# Editing a minibinder against a YCII-related domain-containing protein

The target was a YCII-related domain-containing protein from Actinomycetes.

Target sequence: MAFFAVNYTYDPAKDVEAVRPRHREFLRGLAERGVLRASGPFPGLEPQRALLIFEADSAEEVATLLDQDPMHTEDILKVREILEWNPVIGIFAV

Starting binder: ENIMEFLRSKRFREKVREIFREAGIDPEKIEKDLKFLIVTFRVSLRALRREGKVEMSPEEALETVKRIAEAVKKDPSLVKDPNAIYKFVQ

Predicted starting complex, target first:
């Protein structure tokens, strides 16, 4: 088990708002299962971006789950970056 | 055998494919969906075990996959639905 920071950059040519409700419903399911620990957009950034925090066994597991995210299946993302993240200080530190 | 190690194993992946084939669902046609199912199954069981709600043997895990395959036969969208998979594991 480790933490992963996922960075989304949305494609400015795509209609993000049309997909966002289905994306949020998908992520809510992952959050209820404890694998998605936090998620949210970066307010005011251009292009639009979001951060997702996962607790999972590997980056491959995170990618397998996120390949079903409507943002991915609808080709909304310009960039998806999955990085292992070590929360040394704060509420995720144990 | 540790159940979480079993759920990550090649043996489990092969058993899942055979279960779906026996249910009349060609595993080659839904390869990505089966990967999602396997990961989601593992994540769901991990969450339930942390809460002390479920213990599951390898045999019980395979029986649960059989129930999922029969349900997917009737409604193929279930293989992509993490909430449905979670309910089966529960």
């Amino acid at each position: 088990m480790a933490f992963f920071a996922v960075n989304y950059t949305y494609d400015p040519a795509k209609d993000v708002e049309a997909v966002r409700p289905r994306h949020r419903e998908f992520l809510r399911g992952l959050a209820e299962r404890g694998v998605l620990r936090a998620s949210g957009p970066f307010p005011g950034l251009e292009p639009q971006r979001a951060l997702l925090i996962f607790e999972a066994d590997s980056a491959e597991e995170v990618a397998t789950l996120l390949d079903q995210d409507p943002m991915h299946t609808e080709d909304i993302l310009k960039v998806r970056e999955i990085l292992e993240w070590n929360p040394v200080i704060g509420i995720f530190a144990v | 055998e540790n159940i979480m190690e079993f759920l990550r194993s090649k043996r489990f992946r092969e058993k899942v494919r055979e279960i779906f084939r026996e249910a009349g669902i060609d595993p080659e046609k839904i390869e990505k969906d089966l990967k999602f199912l396997i990961v989601t199954f593992r994540v769901s069981l991990r969450a339930l075990r942390r809460e002390g709600k479920v213990e599951m043997s390898p045999e019980e895990a395979l029986e649960t996959v059989k129930r999922i395959a029969e349900a997917v036969k009737k409604d193929p969208s279930l293989v992509k639905d993490p909430n449905a998979i979670y309910k089966f594991v529960q």

Every structure and binding change here was predicted by computation, and none was measured.

## Helices 1 and 6

Our first mutant combined Arg8His and Pro82Gln, and binding was expected to increase greatly over the starting design. In binder helix 1, Arg8 had formed a salt bridge with target Asp57, whereas histidine lay against that residue and hydrogen-bonded to it. In helix 6, Pro82 had only grazed target Arg33. Glutamine hydrogen-bonded to the target's Arg33 and Phe26 backbone, and rested on its Phe26 and Gly29.

An amide can donate hydrogen bonds that proline cannot, which may have helped, though the edits came together. This mutant became the reference, the best design so far, on which we built.

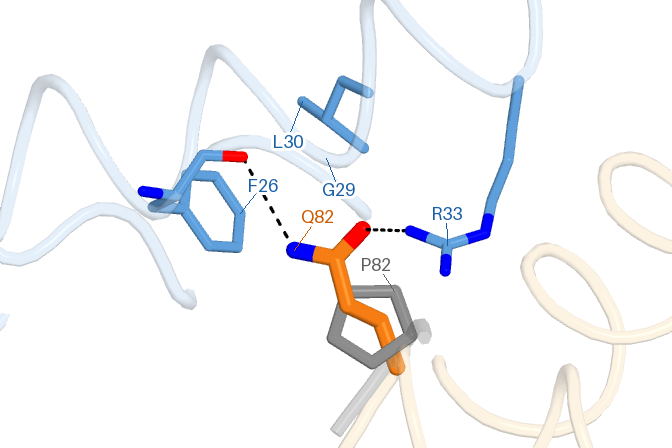
Pro82Gln, with the old side chain in gray, the new one in orange, and target Phe26, Gly29, Leu30 and Arg33 in blue. Here and below, any dashes link polar atoms that lie close in one sampled model; the text goes by what most predictions agree on, which may be fewer bonds.

## The start of helix 3 and the patch around target Arg33

In our calculations, Phe36Gln was predicted to weaken binding. The ring, on binder helix 3, had covered target Thr64, Leu65 and Gln68. Glutamine made hydrogen bonds to the Thr64 backbone and to Gln68 but lost Leu65, and the contacts of binder Gln82 shifted too. Polar bonds apparently could not replace nonpolar packing here, so Phe36 stayed.

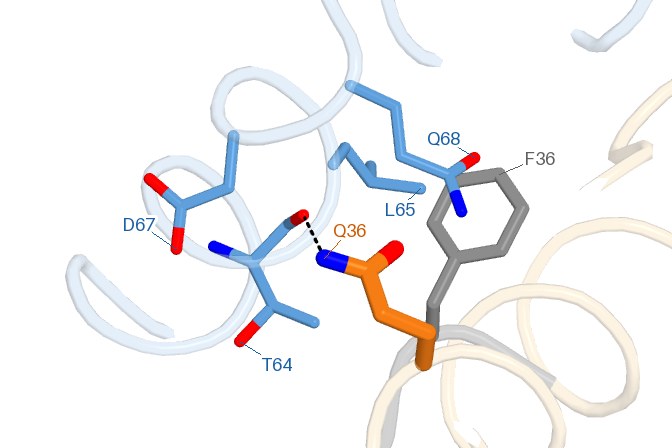
Phe36Gln beside target Thr64, Leu65, Asp67 and Gln68.

What Lys35Tyr and Phe36Thr produced was weaker predicted binding than the reference. Lys35 had hardly reached target Glu60 and Thr64, while tyrosine hydrogen-bonded to the first and leaned on the second. Threonine kept target Thr64 and Gln68 but, like glutamine, missed Leu65. Losing the ring was a plausible cause, and neither edit was kept.

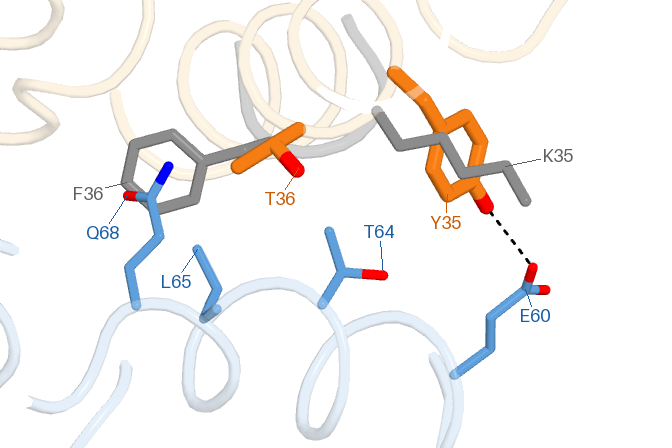
Phe36Thr and Lys35Tyr with target Glu60, Thr64, Leu65 and Gln68.

When Asn83Asp was introduced into the reference, modelled binding improved. In binder helix 6, a hydrogen bond to target Arg33 became a salt bridge. The new negative charge also sat near target Glu32, but the attraction presumably outweighed that repulsion. This mutant became the reference.

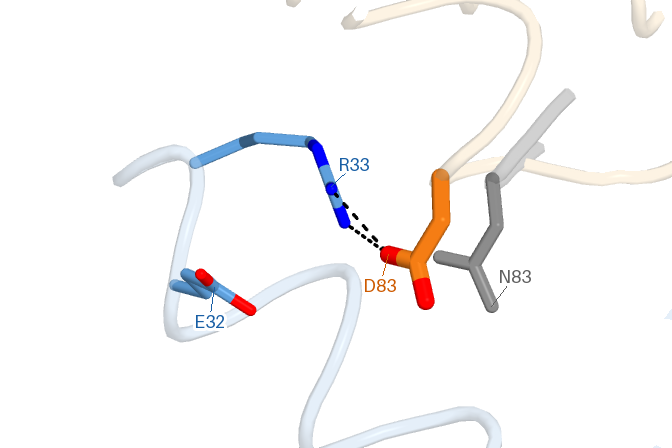
Asn83Asp beside target Glu32 and Arg33.

For Phe36Ile with Arg42Ser, the predicted interface was likely worse than the reference's. Phe36 had contacted target Phe26, Leu65 and Gln68, and isoleucine retained only Gln68. Further along helix 3, serine scarcely reached target Glu61, which had been Arg42's salt-bridge partner. Either loss could have mattered, and a new bridge from binder Lys35 to target Glu60 apparently did not compensate. Both edits were dropped.

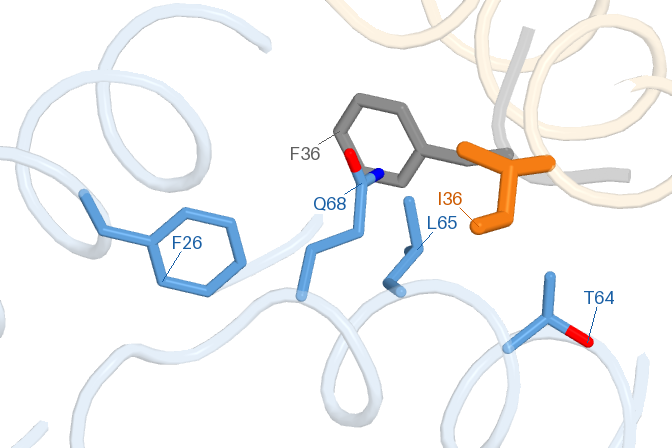
Phe36Ile among target Phe26, Thr64, Leu65 and Gln68.

With Lys80Val, the binder's predicted hold on the target was about unchanged. In helix 5, lysine had just brushed target Gln68, and valine settled against it. That small contact brought no clear benefit, so the reference stood.

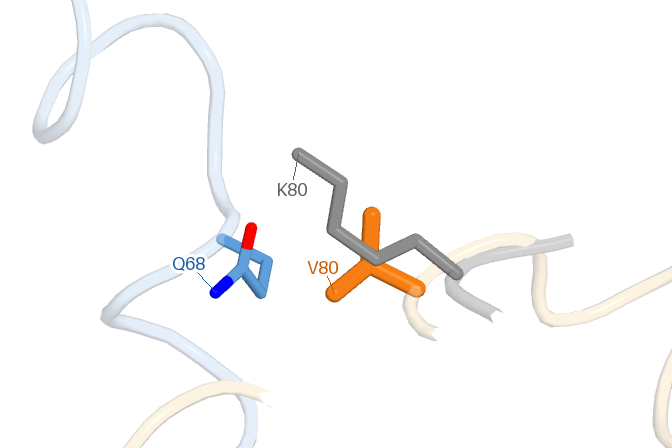
Lys80Val beside target Gln68.

## Along helix 3 and its neighbours

Once Val43Arg and Ser44Gln were in place, binding was expected to fall far below the reference. Val43 had nestled against target Val35, and Ser44 had skimmed target Arg33. The mutant could not be placed reliably on the target, leaving no new contacts to read. A long, charged arginine may have fitted poorly at a small nonpolar contact, though the glutamine could also have contributed. Neither edit survived.

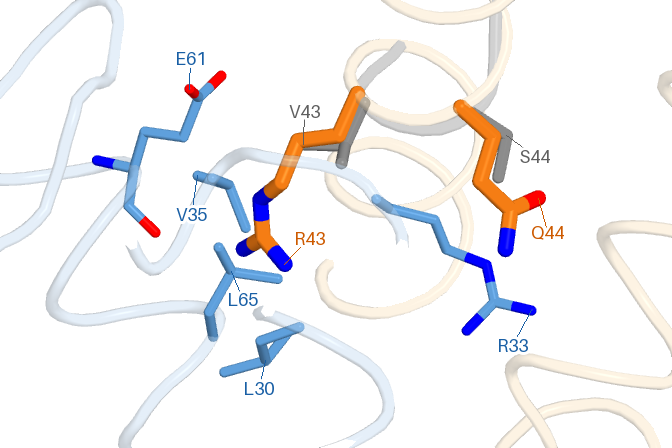
Val43Arg and Ser44Gln laid onto the earlier design's pose, with target Leu30, Arg33, Val35, Glu61 and Leu65.

In our calculations, His8Arg, Lys29Leu and Asp33Glu together were predicted to leave binding about the same. Arginine lay against target Asp57, exchanging histidine's hydrogen bond for a salt bridge, and binder Arg42 gained a bridge to Asp57 too. Binder position 29, in a loop, had no lasting target contact either way, and position 33 remained at the fringe of target Gln68.

The reference stood. Notice that restoring Arg8 had no apparent cost in this company, which hinted that Pro82Gln had supplied much of the first gain.

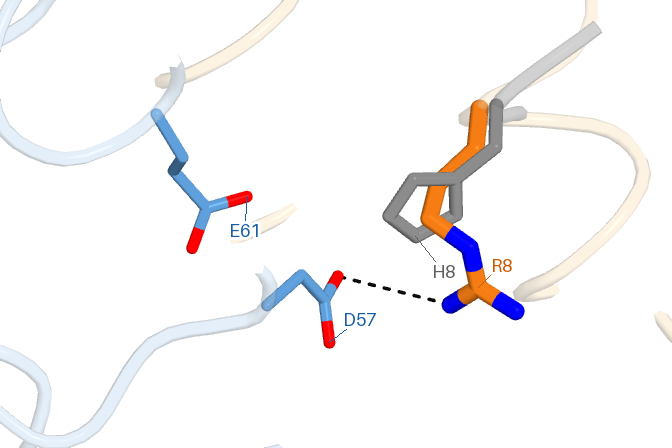
His8Arg with target Asp57 and Glu61.

What Arg42Tyr and Gln82Glu gave us was weaker computed binding. Tyrosine gave up the salt bridge to target Glu61 and instead lay against target Asp57, hydrogen-bonding to it. Meanwhile, binder His8 lost its own bond to Asp57, and binder Arg50 lost a bridge to target Glu55.

Glu82 gained a salt bridge to target Arg33 but lost glutamine's bonds to the target backbone at Phe26 and Leu30, perhaps because a carboxylate cannot donate hydrogen bonds. We could not separate the two edits, and both were dropped.

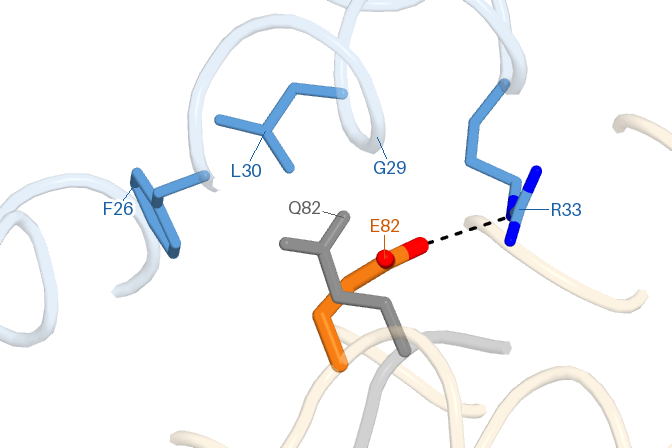
Gln82Glu with target Phe26, Gly29, Leu30 and Arg33.

When Lys35Leu, Ser44Trp and Arg46Tyr entered the reference, predicted binding weakened sharply. Lys35 and Ser44 had made only glancing contact with target Thr64 and Arg33, respectively, but Arg46 had rested on target Met1 and paired with target Asp57. No dependable bound structure emerged. The lost charge or the bulk of tryptophan might have been responsible, and the mutant was set aside.

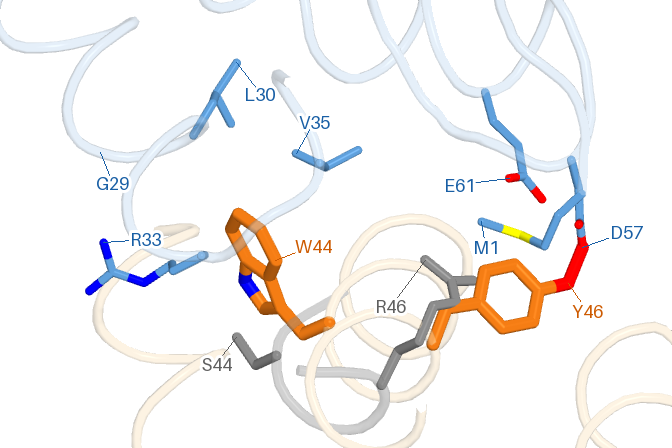
Arg46Tyr and Ser44Trp with target residues including Met1, Arg33, Val35 and Asp57.

For Arg46Phe, Asp83Trp and Tyr86Arg, the predicted interface was likely far worse than the reference's. These edits removed the side chains that had bridged to target Asp57 and Arg33, and put a positive charge where Tyr86 had lain against that same arginine. Poorer charge matching was a reasonable guess, but the mutant's placement was too uncertain to check it. The reference stayed.

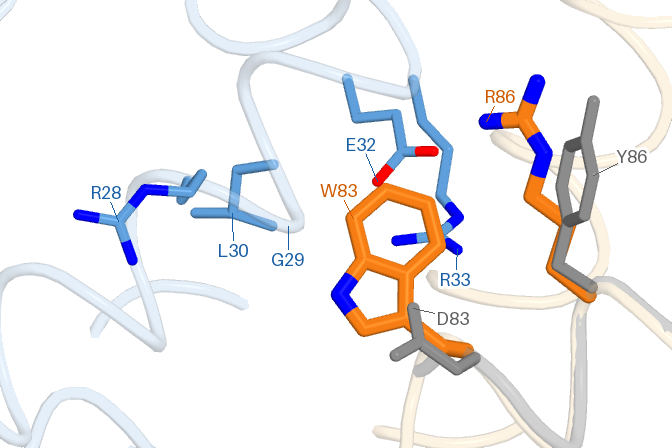
Asp83Trp and Tyr86Arg laid onto the earlier design's pose, with target Arg28, Gly29, Leu30, Glu32 and Arg33.

## The rim and beyond

With Glu51Ala and Lys80Val, the binder's modelled grip was essentially unchanged. Position 51, in helix 3, had no stable target contact before or after, and valine again turned a light touch on target Gln68 into packing. This agreed with Lys80Val alone, and the reference stood.

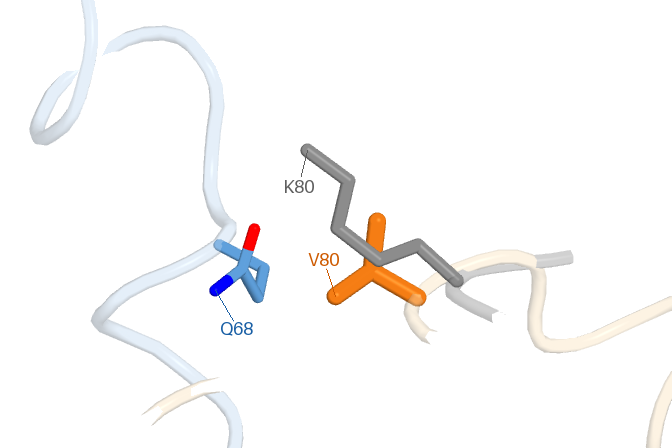
Lys80Val next to target Gln68.

Once His8Asn and Lys35His were made, binding was expected to decrease relative to the reference. His8 had packed against target Asp57 and hydrogen-bonded to it, whereas the smaller asparagine hardly reached it. His35 engaged target Thr64 more fully than lysine had. The loss at Asp57 seemed the likelier cause, although it was not isolated, and neither edit was kept.

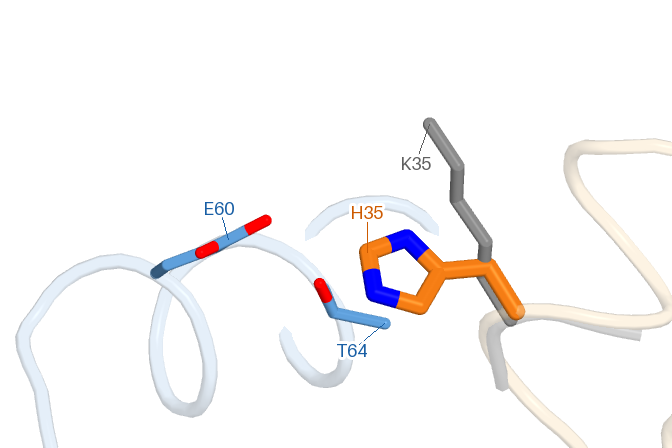
Lys35His with target Glu60 and Thr64.

In our calculations, Phe6Tyr was predicted to leave binding much as it was. Neither ring, in binder helix 1, made persistent contact with the target, so the added hydroxyl presumably had no partner there. Phe6 remained.

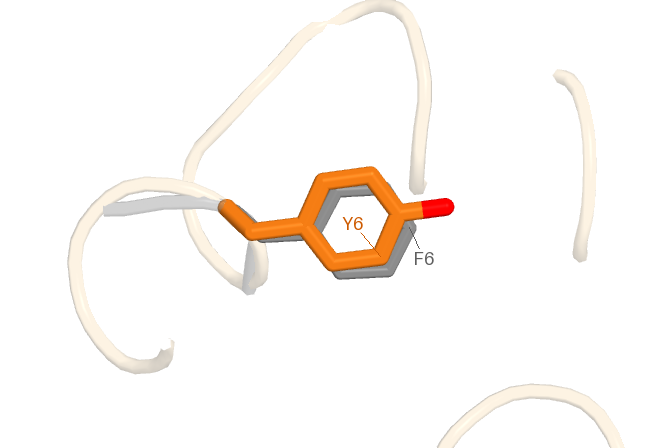
Phe6Tyr, with no target residue close enough to be drawn.

What Glu70Arg produced was essentially unaltered predicted binding. It reversed a charge on binder helix 4, but neither side chain engaged the target steadily, which probably explained the indifference. Glu70 remained.

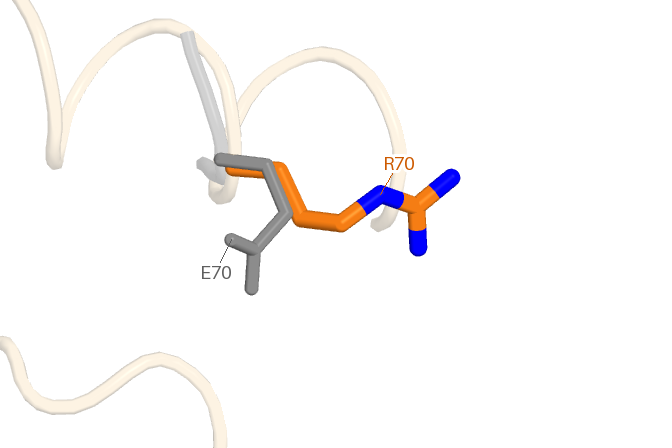
Glu70Arg, with no target residue near enough to show.

## Facing target Leu65 and Gln68

When Val39Asn was introduced, modelled binding weakened greatly. Val39, on binder helix 3, had fitted against target Glu61, Thor64 and Leu65, and this single edit left no trustworthy bound arrangement. Asparagine is close to valine in size, so the likely problem was burying a polar amide where a nonpolar side chain had been. Val39 stayed.

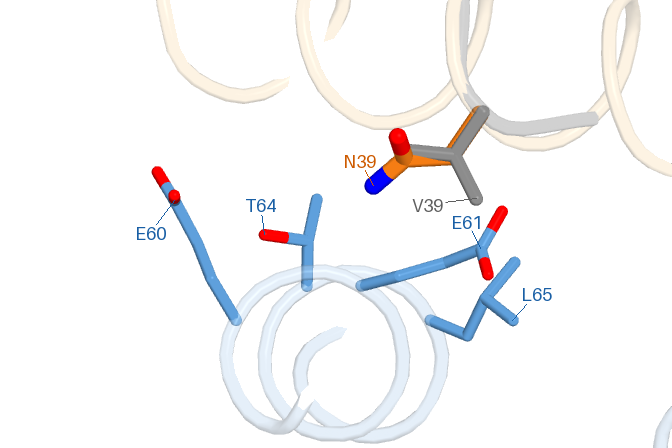
Val39Asn with target Glu60, Glu61, Thr64 and Leu65.

For Lys15Arg, Thr40Ser and Lys80Val, the predicted interface was likely better than the reference's. Position 15, in helix 2, had no sustained target contact either way. Serine lost threonine's faint touch on target Leu65, and valine again sat against target Gln68. Binder Gln82 regained its hydrogen bond to target Arg33 but stopped packing against target Leu30, while binder Arg50 lost its bridge to target Glu55.

Since Lys80Val alone had been neutral, these contacts did not clearly explain the gain. All three edits were carried forward.

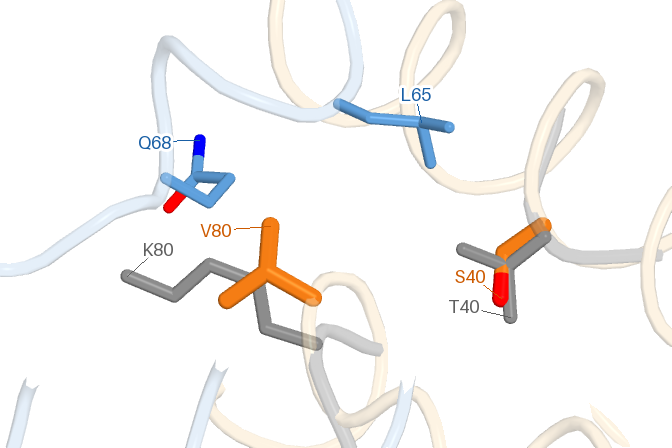
Lys80Val and Thr40Ser with target Leu65 and Gln68.

## The whole interface

That last mutant was the best overall, with a confidently modelled interface and far better predicted binding than the start. It carried Arg8His, Lys15Arg, Thr40Ser, Lys80Val, Pro82Gln and Asn83Asp.

Final binder: ENIMEFLHSKRFRERVREIFREAGIDPEKIEKDLKFLIVSFRVSLRALRREGKVEMSPEEALETVKRIAEAVKKDPSLVVDQDAIYKFVQ

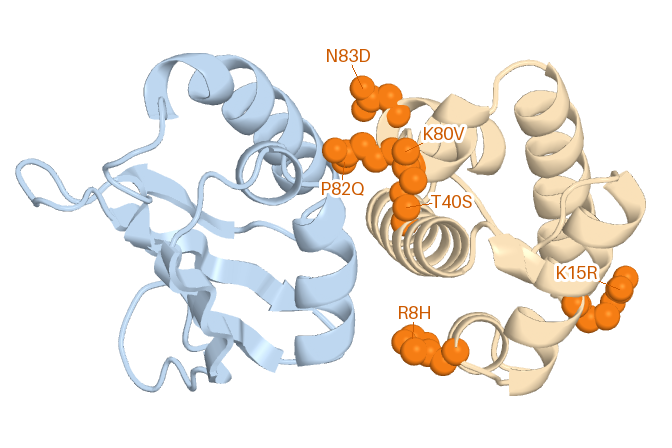
The whole final complex, with the target in pale blue, the binder in pale orange and the side chains that differ from the start as orange spheres.

So what did this target want? The predictions favored a nonpolar face on binder helix 3, with aromatic Phe36 and compact Val39 against target Thr64 and Leu65, and Val43 against target Val35. Beside it, they favored positive Arg42 and Arg46 opposite target Glu61 and Asp57, with histidine or arginine at binder position 8 also reaching Asp57. On helix 6, they favored Gln82 for bonding to the target backbone, and negative Asp83 and aromatic Tyr86 around target Arg33.

The clearest things to avoid were polar replacements at binder positions 36 and 39, where single edits weakened predicted binding. More tentatively, because the edits came in groups, the predictions disfavored removing the interface arginines, enlarging positions 43 and 44, shortening position 8, making position 82 acidic, or placing extra bulk and positive charge beside target Arg33.